Q: How does a nanobody grip a site where acidic side chains, which prefer water or a positive partner, lie beside oily patches that prefer burial? The target is a bacterial ABM domain-containing protein.

Target sequence: MIVIGTITFPQERANDVAQCYSSLPAHPDFIKIAGTYVYNRPEEDIRAFSIFKFDEDRMDDANAYFETRYQAFSRVKDLKSKHEEWLDVQDALKIVEDGDFDLSII

Starting nanobody: QVQLVESGGGLVQAGGSLRLSCAASGFTSRIRVSGWYRQAPGKEREFVAAIKRLFGTTYYADSVKGRFTISRDNAKNTVYLQMNSLKPEDTAVYYCAVLARRSKDYSDYYIYWGQGTQVTVSS

A: It needs to match both charge and shape. All structures and binding effects here are predictions, not measurements. Numbering runs sequentially along each chain, without an antibody scheme, and each round modifies the baseline, the best design so far.

Q: What does F55G do in the binder's CDR2 loop?

A: It ranks about level, so the baseline stays. Binder Phe55 lies against target Val3, Asn63, Phe66, His83 and Glu84. Glycine gives up that packing, but in a shifted pose its backbone hydrogen-bonds to target His83 as well as Asn63, and binder Arg32 gains a salt bridge to target Glu56. These gains may offset the losses.

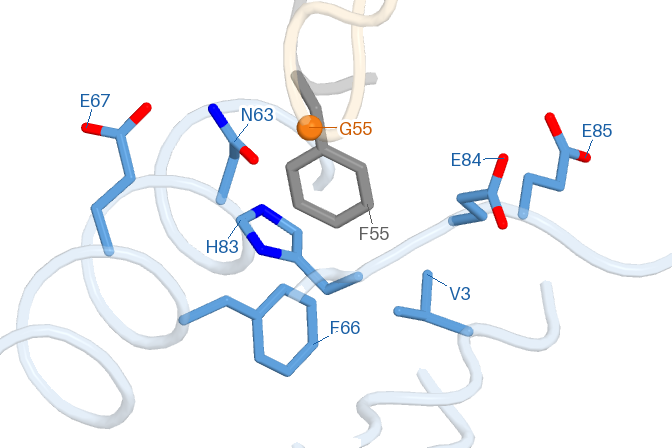
F55G, with the old side chain gray, the new residue orange and target residues, including Asn63, Phe66 and His83, blue. Dashes in these pictures mark polar contacts in a single prediction; some don't hold up in repeat predictions, and the text doesn't count them.

Q: And L54I, next door?

A: That ranks far worse. Binder Leu54 nestles among target Met1, Phe54, Met59 and Glu85, while the isoleucine variant has no reliable placement. Branching closer to the backbone may fit poorly here, despite the similar hydrophobicity.

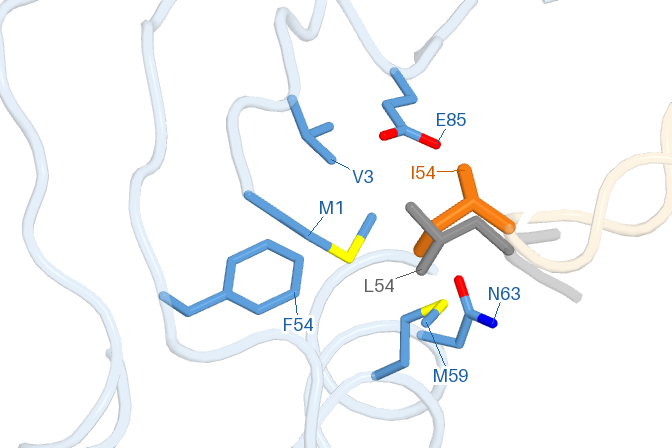
L54I beside target Met1, Phe54, Met59 and Glu85.

Q: How about S29D/K52M/L54Y/K104P, across all three loops?

A: The calculation strongly disfavors it and finds no dependable pose. Methionine cannot keep binder Lys52's salt bridge to target Glu85, and binder Asp29 brings negative charge near target Glu56 and Asp57. Either could hurt, but no replacement is isolated.

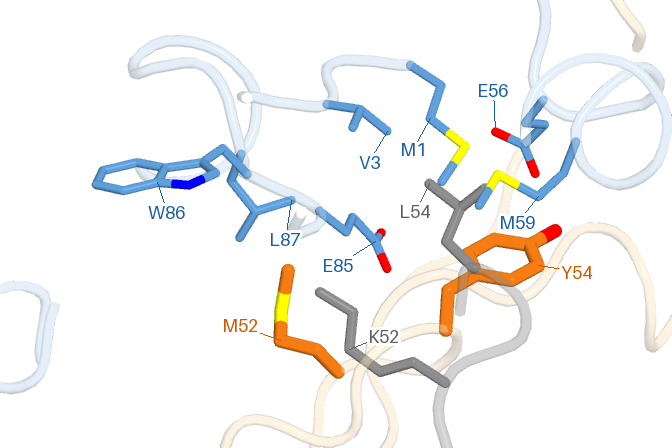
L54Y and K52M near target Met1, Met59 and Glu85.

Q: What comes of R53E/Y59W/L99R/R101S, in CDR2 and CDR3?

A: It ranks far below the baseline, with its position unresolved. Binder Arg53 ordinarily pairs with target Asp60, and binder Arg101 with target Glu56 and Asp91. Removing these charges and facing Asp60 with another acid plausibly contributes.

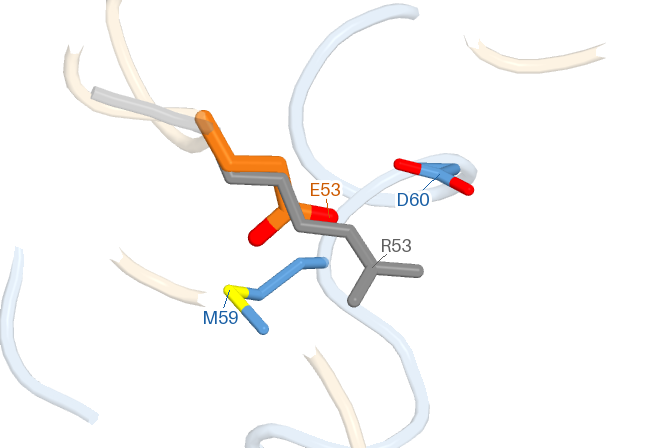
R53E overlaid on the baseline pose, with target Met59 and Asp60.

Q: What about R32I alone, in CDR1?

A: This ranks worse. Binder Arg32 rests on target Met59 and forms a salt bridge with target Glu85. Isoleucine offers a nonpolar surface without the charge, which may be why no clear pose emerges.

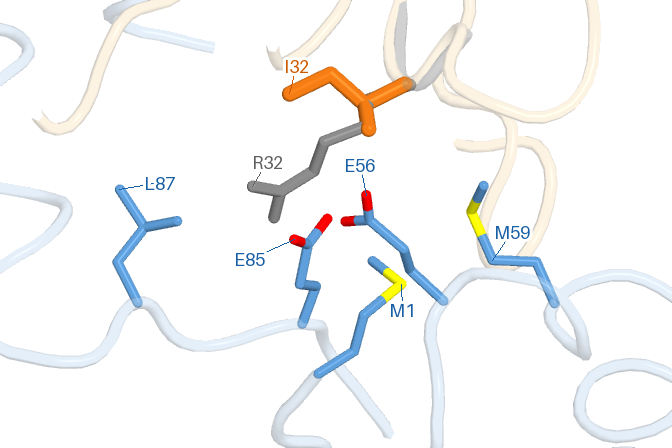
R32I on the baseline pose, near target Glu56, Met59 and Glu85.

Q: How does V33I/S103G/K104A/Y110S fare?

A: It is heavily disfavored and cannot be placed reliably. Binder Val33 in CDR1 touches target Leu103, while the CDR3 residues replaced have no lasting target contact. Crowding or altered loop shape is possible, but the contacts do not settle it.

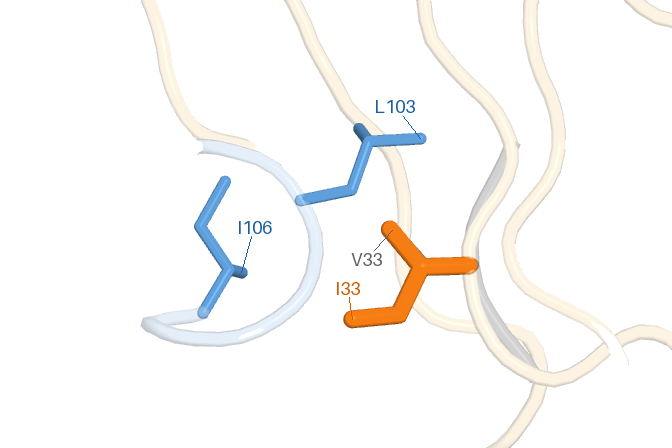
V33I on the baseline pose, beside target Leu103 and Ile106.

Q: And R32L/R53E/L99Q/R101Y?

A: The variant ranks far worse, without a trustworthy pose. Each binder loop loses an arginine that pairs with the target's acids, so poorer charge matching is a likely cause, though the individual costs are unknown.

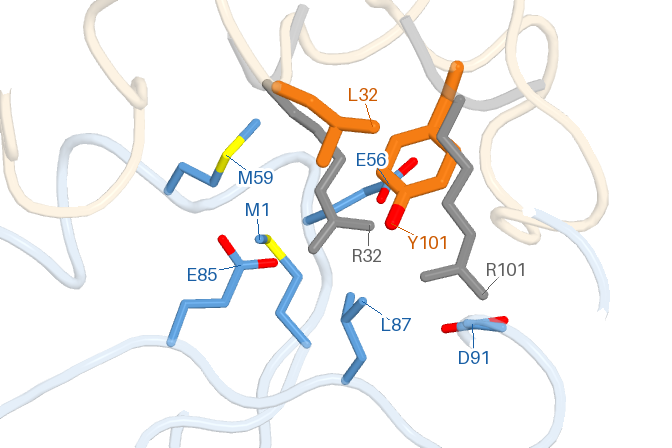
R32L and R101Y on the baseline pose, near target Glu56, Glu85 and Asp91.

Q: What does R32S do by itself?

A: It is strongly disfavored, and its placement is uncertain. Serine lacks both the charge for target Glu85 and the carbon chain to cover target Met59. The milder loss with isoleucine suggests that bulk matters alongside charge.

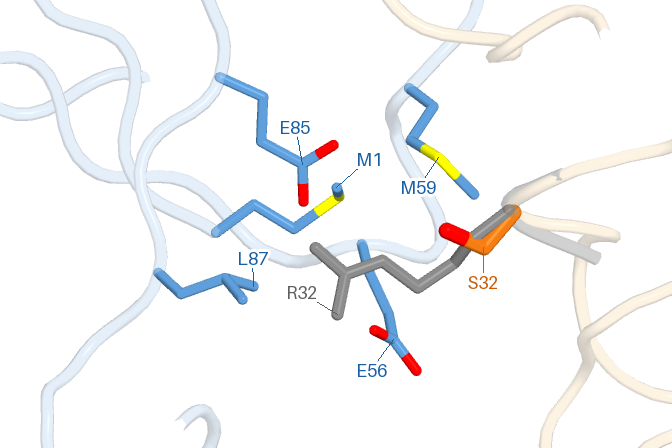
R32S on the baseline pose, near target Met59 and Glu85.

Q: What happens with F55N?

A: It ranks better and becomes the baseline. Binder Asn55 exchanges the ring's packing for a hydrogen bond to the backbone of target His83. Binder Arg32 adds a salt bridge to target Glu56, while binder Lys52 loses its bridge to target Glu85. Glycine causes similar rearrangements without improving, so asparagine's polar side chain may make the difference.

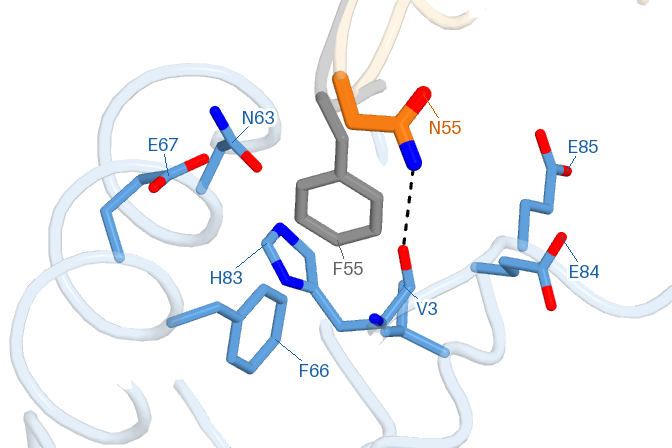
F55N among target Asn63, Phe66, His83 and Glu84.

Q: With Asn55 in place, what does L54Y do?

A: It ranks far worse. Binder Leu54 now sits against target Val3, Met59, Asn63 and Glu84, its backbone hydrogen-bonded to Asn63. Tyrosine yields no convincing pose, perhaps because this version of the binder cannot seat the larger ring.

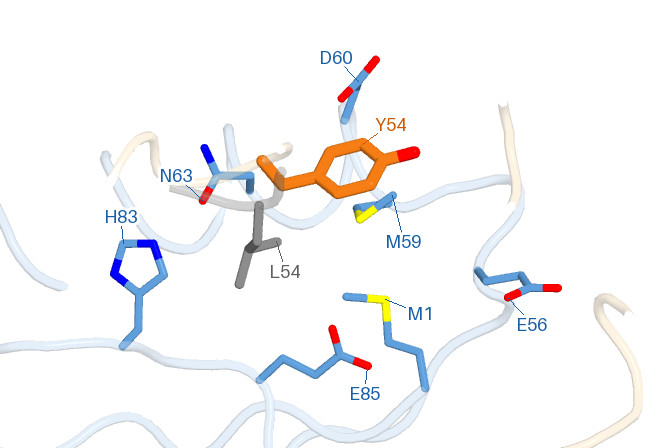
L54Y on the baseline pose, near target Met59, Asn63 and His83.

Q: And R32T/K52S/L54R/D105K?

A: The calculation disfavors it by a wide margin, leaving the pose unsettled. Binder Arg32's bridges to target Glu56 and Glu85 are forfeited, and a charge replaces binder Leu54 in partly oily surroundings. Positive charge elsewhere apparently does not compensate.

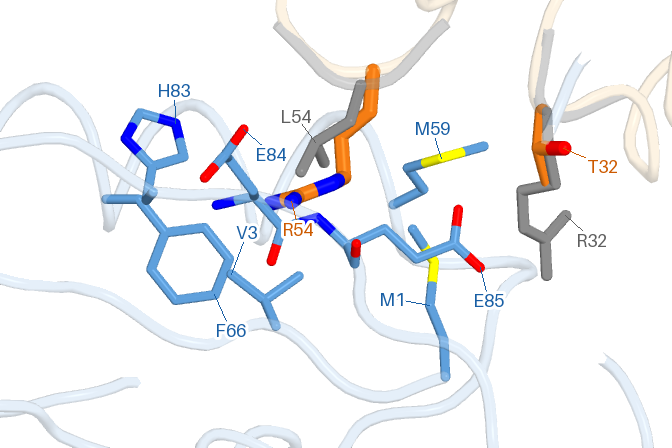
L54R and R32T on the baseline pose, with target Val3, Met59 and Glu85.

Q: How does N55L compare?

A: It ranks far worse, with no reliable arrangement. Leucine's side chain cannot reproduce binder Asn55's hydrogen bond to target His83. Phenylalanine cannot either, yet is tolerated, so that bond alone does not explain the size of the drop.

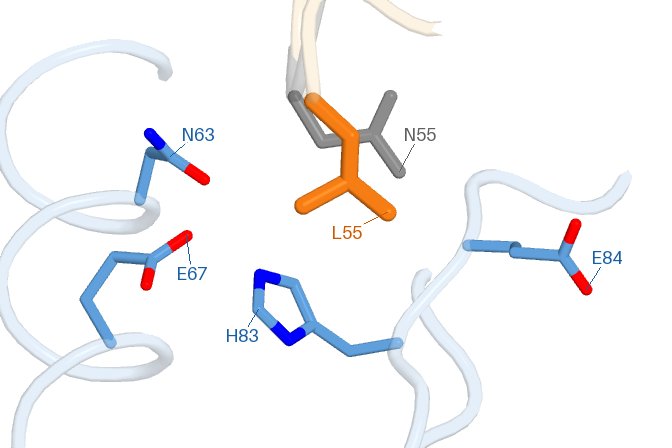
N55L near target Asn63, Glu67, His83 and Glu84.

Q: What about A50N, at the base of CDR2?

A: The calculation favors it, and it joins Asn55 in the baseline. Binder Ala50 has no persistent target contact, and asparagine only grazes target Ile105. Elsewhere, binder Asp108 gains a salt bridge to target Lys94, while binder Tyr37 loses a hydrogen bond to target Asp102's backbone. The benefit may therefore be indirect.

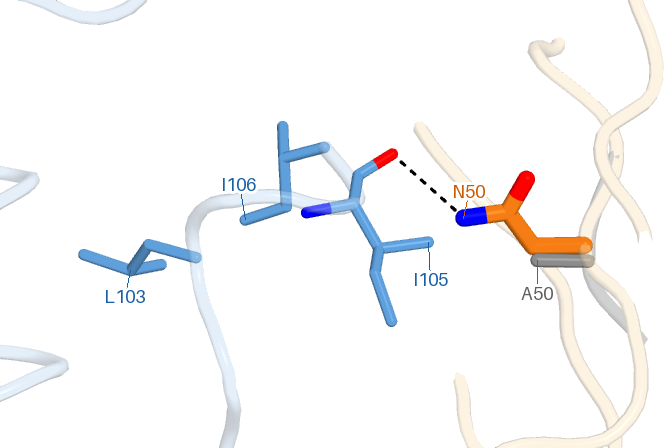
A50N beside target Leu103, Ile105 and Ile106.

Q: Where does R30Y/R32G/Y109N/I111V land?

A: It ranks far behind, with no secure pose. The binder's CDR1 gives up salt bridges to target Asp60, Glu56 and Glu85. In its CDR3, Tyr109 and Ile111, both against target Ile95, become smaller. Lost charge pairing and thinner packing could both contribute.

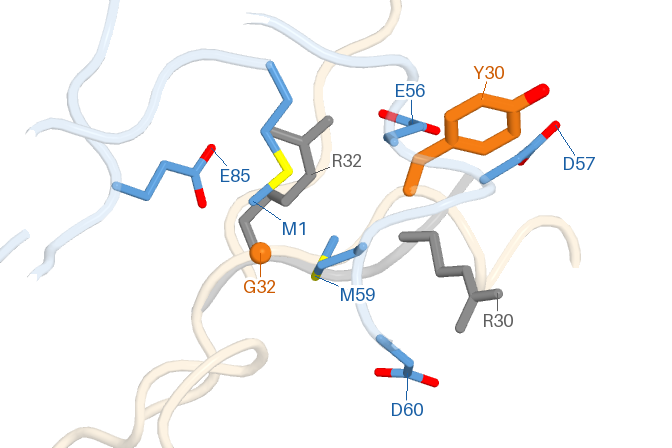
R30Y and R32G on the baseline pose, near target Glu56, Asp60 and Glu85.

Q: And S29G/N55R/Y59R/I111L?

A: This round is strongly disfavored, and its geometry is uncertain. It replaces binder Asn55, the partner of target His83, and reshapes binder Ile111, which meets target Ile95 and Asp100. The other positions make little or no contact beforehand. The cause cannot be assigned, but extra arginines are evidently not enough on this acidic surface.

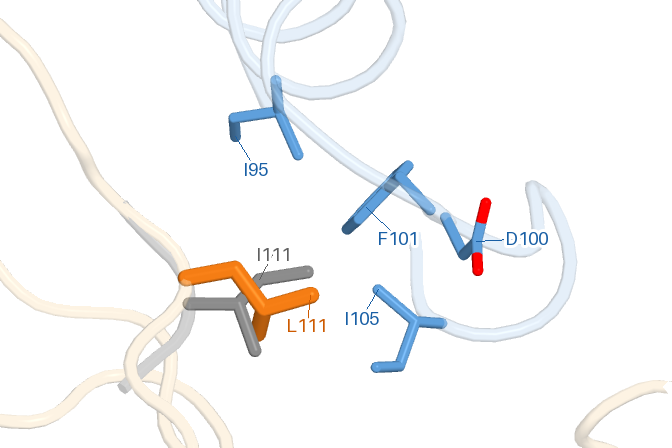
I111L near target Ile95, Asp100 and Phe101.

Q: What does G35F/L54Y/Y106K/Y109M do?

A: It ranks better and is carried forward. In CDR1, binder Phe35 reaches target Phe101, Ile105 and Ile106, a hydrophobic patch that glycine does not engage. Binder Tyr54 keeps leucine's contacts and extends to target His83 and Glu85, hydrogen-bonding to His83 as binder Asn55 lets go of it. Binder Met109 retains target Asp91 and Ile95 but loses Leu87, and binder Lys106, like the tyrosine before it, has no stable partner.

Since L54Y alone is strongly disfavored earlier, its effect seems to depend on the other replacements, possibly including A50N. No single change can take the credit.

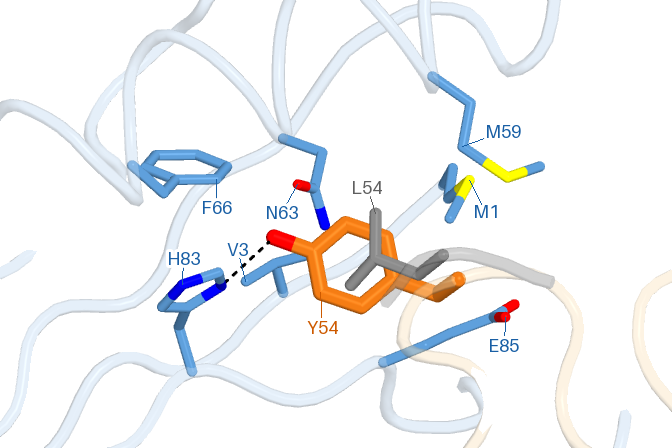
L54Y among target Val3, Met59, Asn63, His83 and Glu85.

Q: Which design is best overall?

A: The one carrying G35F/A50N/L54Y/F55N/Y106K/Y109M. It ranks far better than the start, with moderate confidence in its predicted interface.

Its sequence: QVQLVESGGGLVQAGGSLRLSCAASGFTSRIRVSFWYRQAPGKEREFVANIKRYNGTTYYADSVKGRFTISRDNAKNTVYLQMNSLKPEDTAVYYCAVLARRSKDKSDMYIYWGQGTQVTVSS

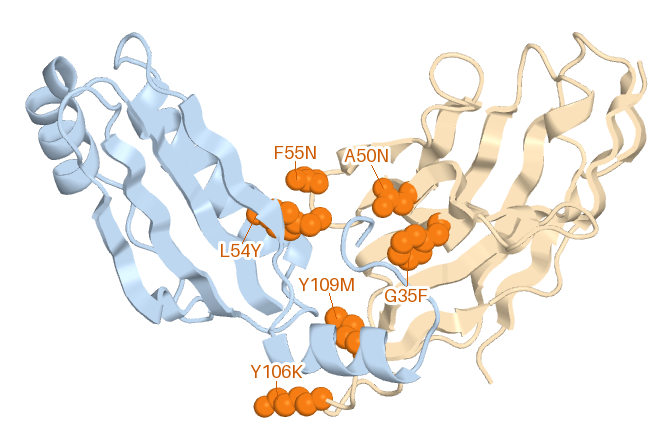
The whole final complex, with the target pale blue, the binder pale orange and side chains that differ from the start as orange spheres.

Q: What does this target want from a binder?

A: The predictions favor well-placed positive charge: binder Arg32 against target Glu56 and Glu85, binder Arg30 and Arg53 against target Asp60, and binder Arg101 against target Asp91. Of these, only Arg32 is supported by single replacements.

In the binder's CDR2, they favor small polar asparagines at 50 and 55, with Asn50 ultimately hydrogen-bonding to target Ile105's backbone. Binder position 54 suits leucine, or tyrosine in the final combination, against target Met1, Val3 and Met59.

They also favor hydrophobic cover for target Phe101, Ile105 and Ile106, shared among binder Phe35, Tyr59, Ile111 and the framework's Tyr37, Phe47 and Trp113. Binder Leu99 and Met109 cover target Ile95.

They disfavor stripping the binder's paired arginines, isoleucine at 54, leucine at 55, and tyrosine introduced alone at 54.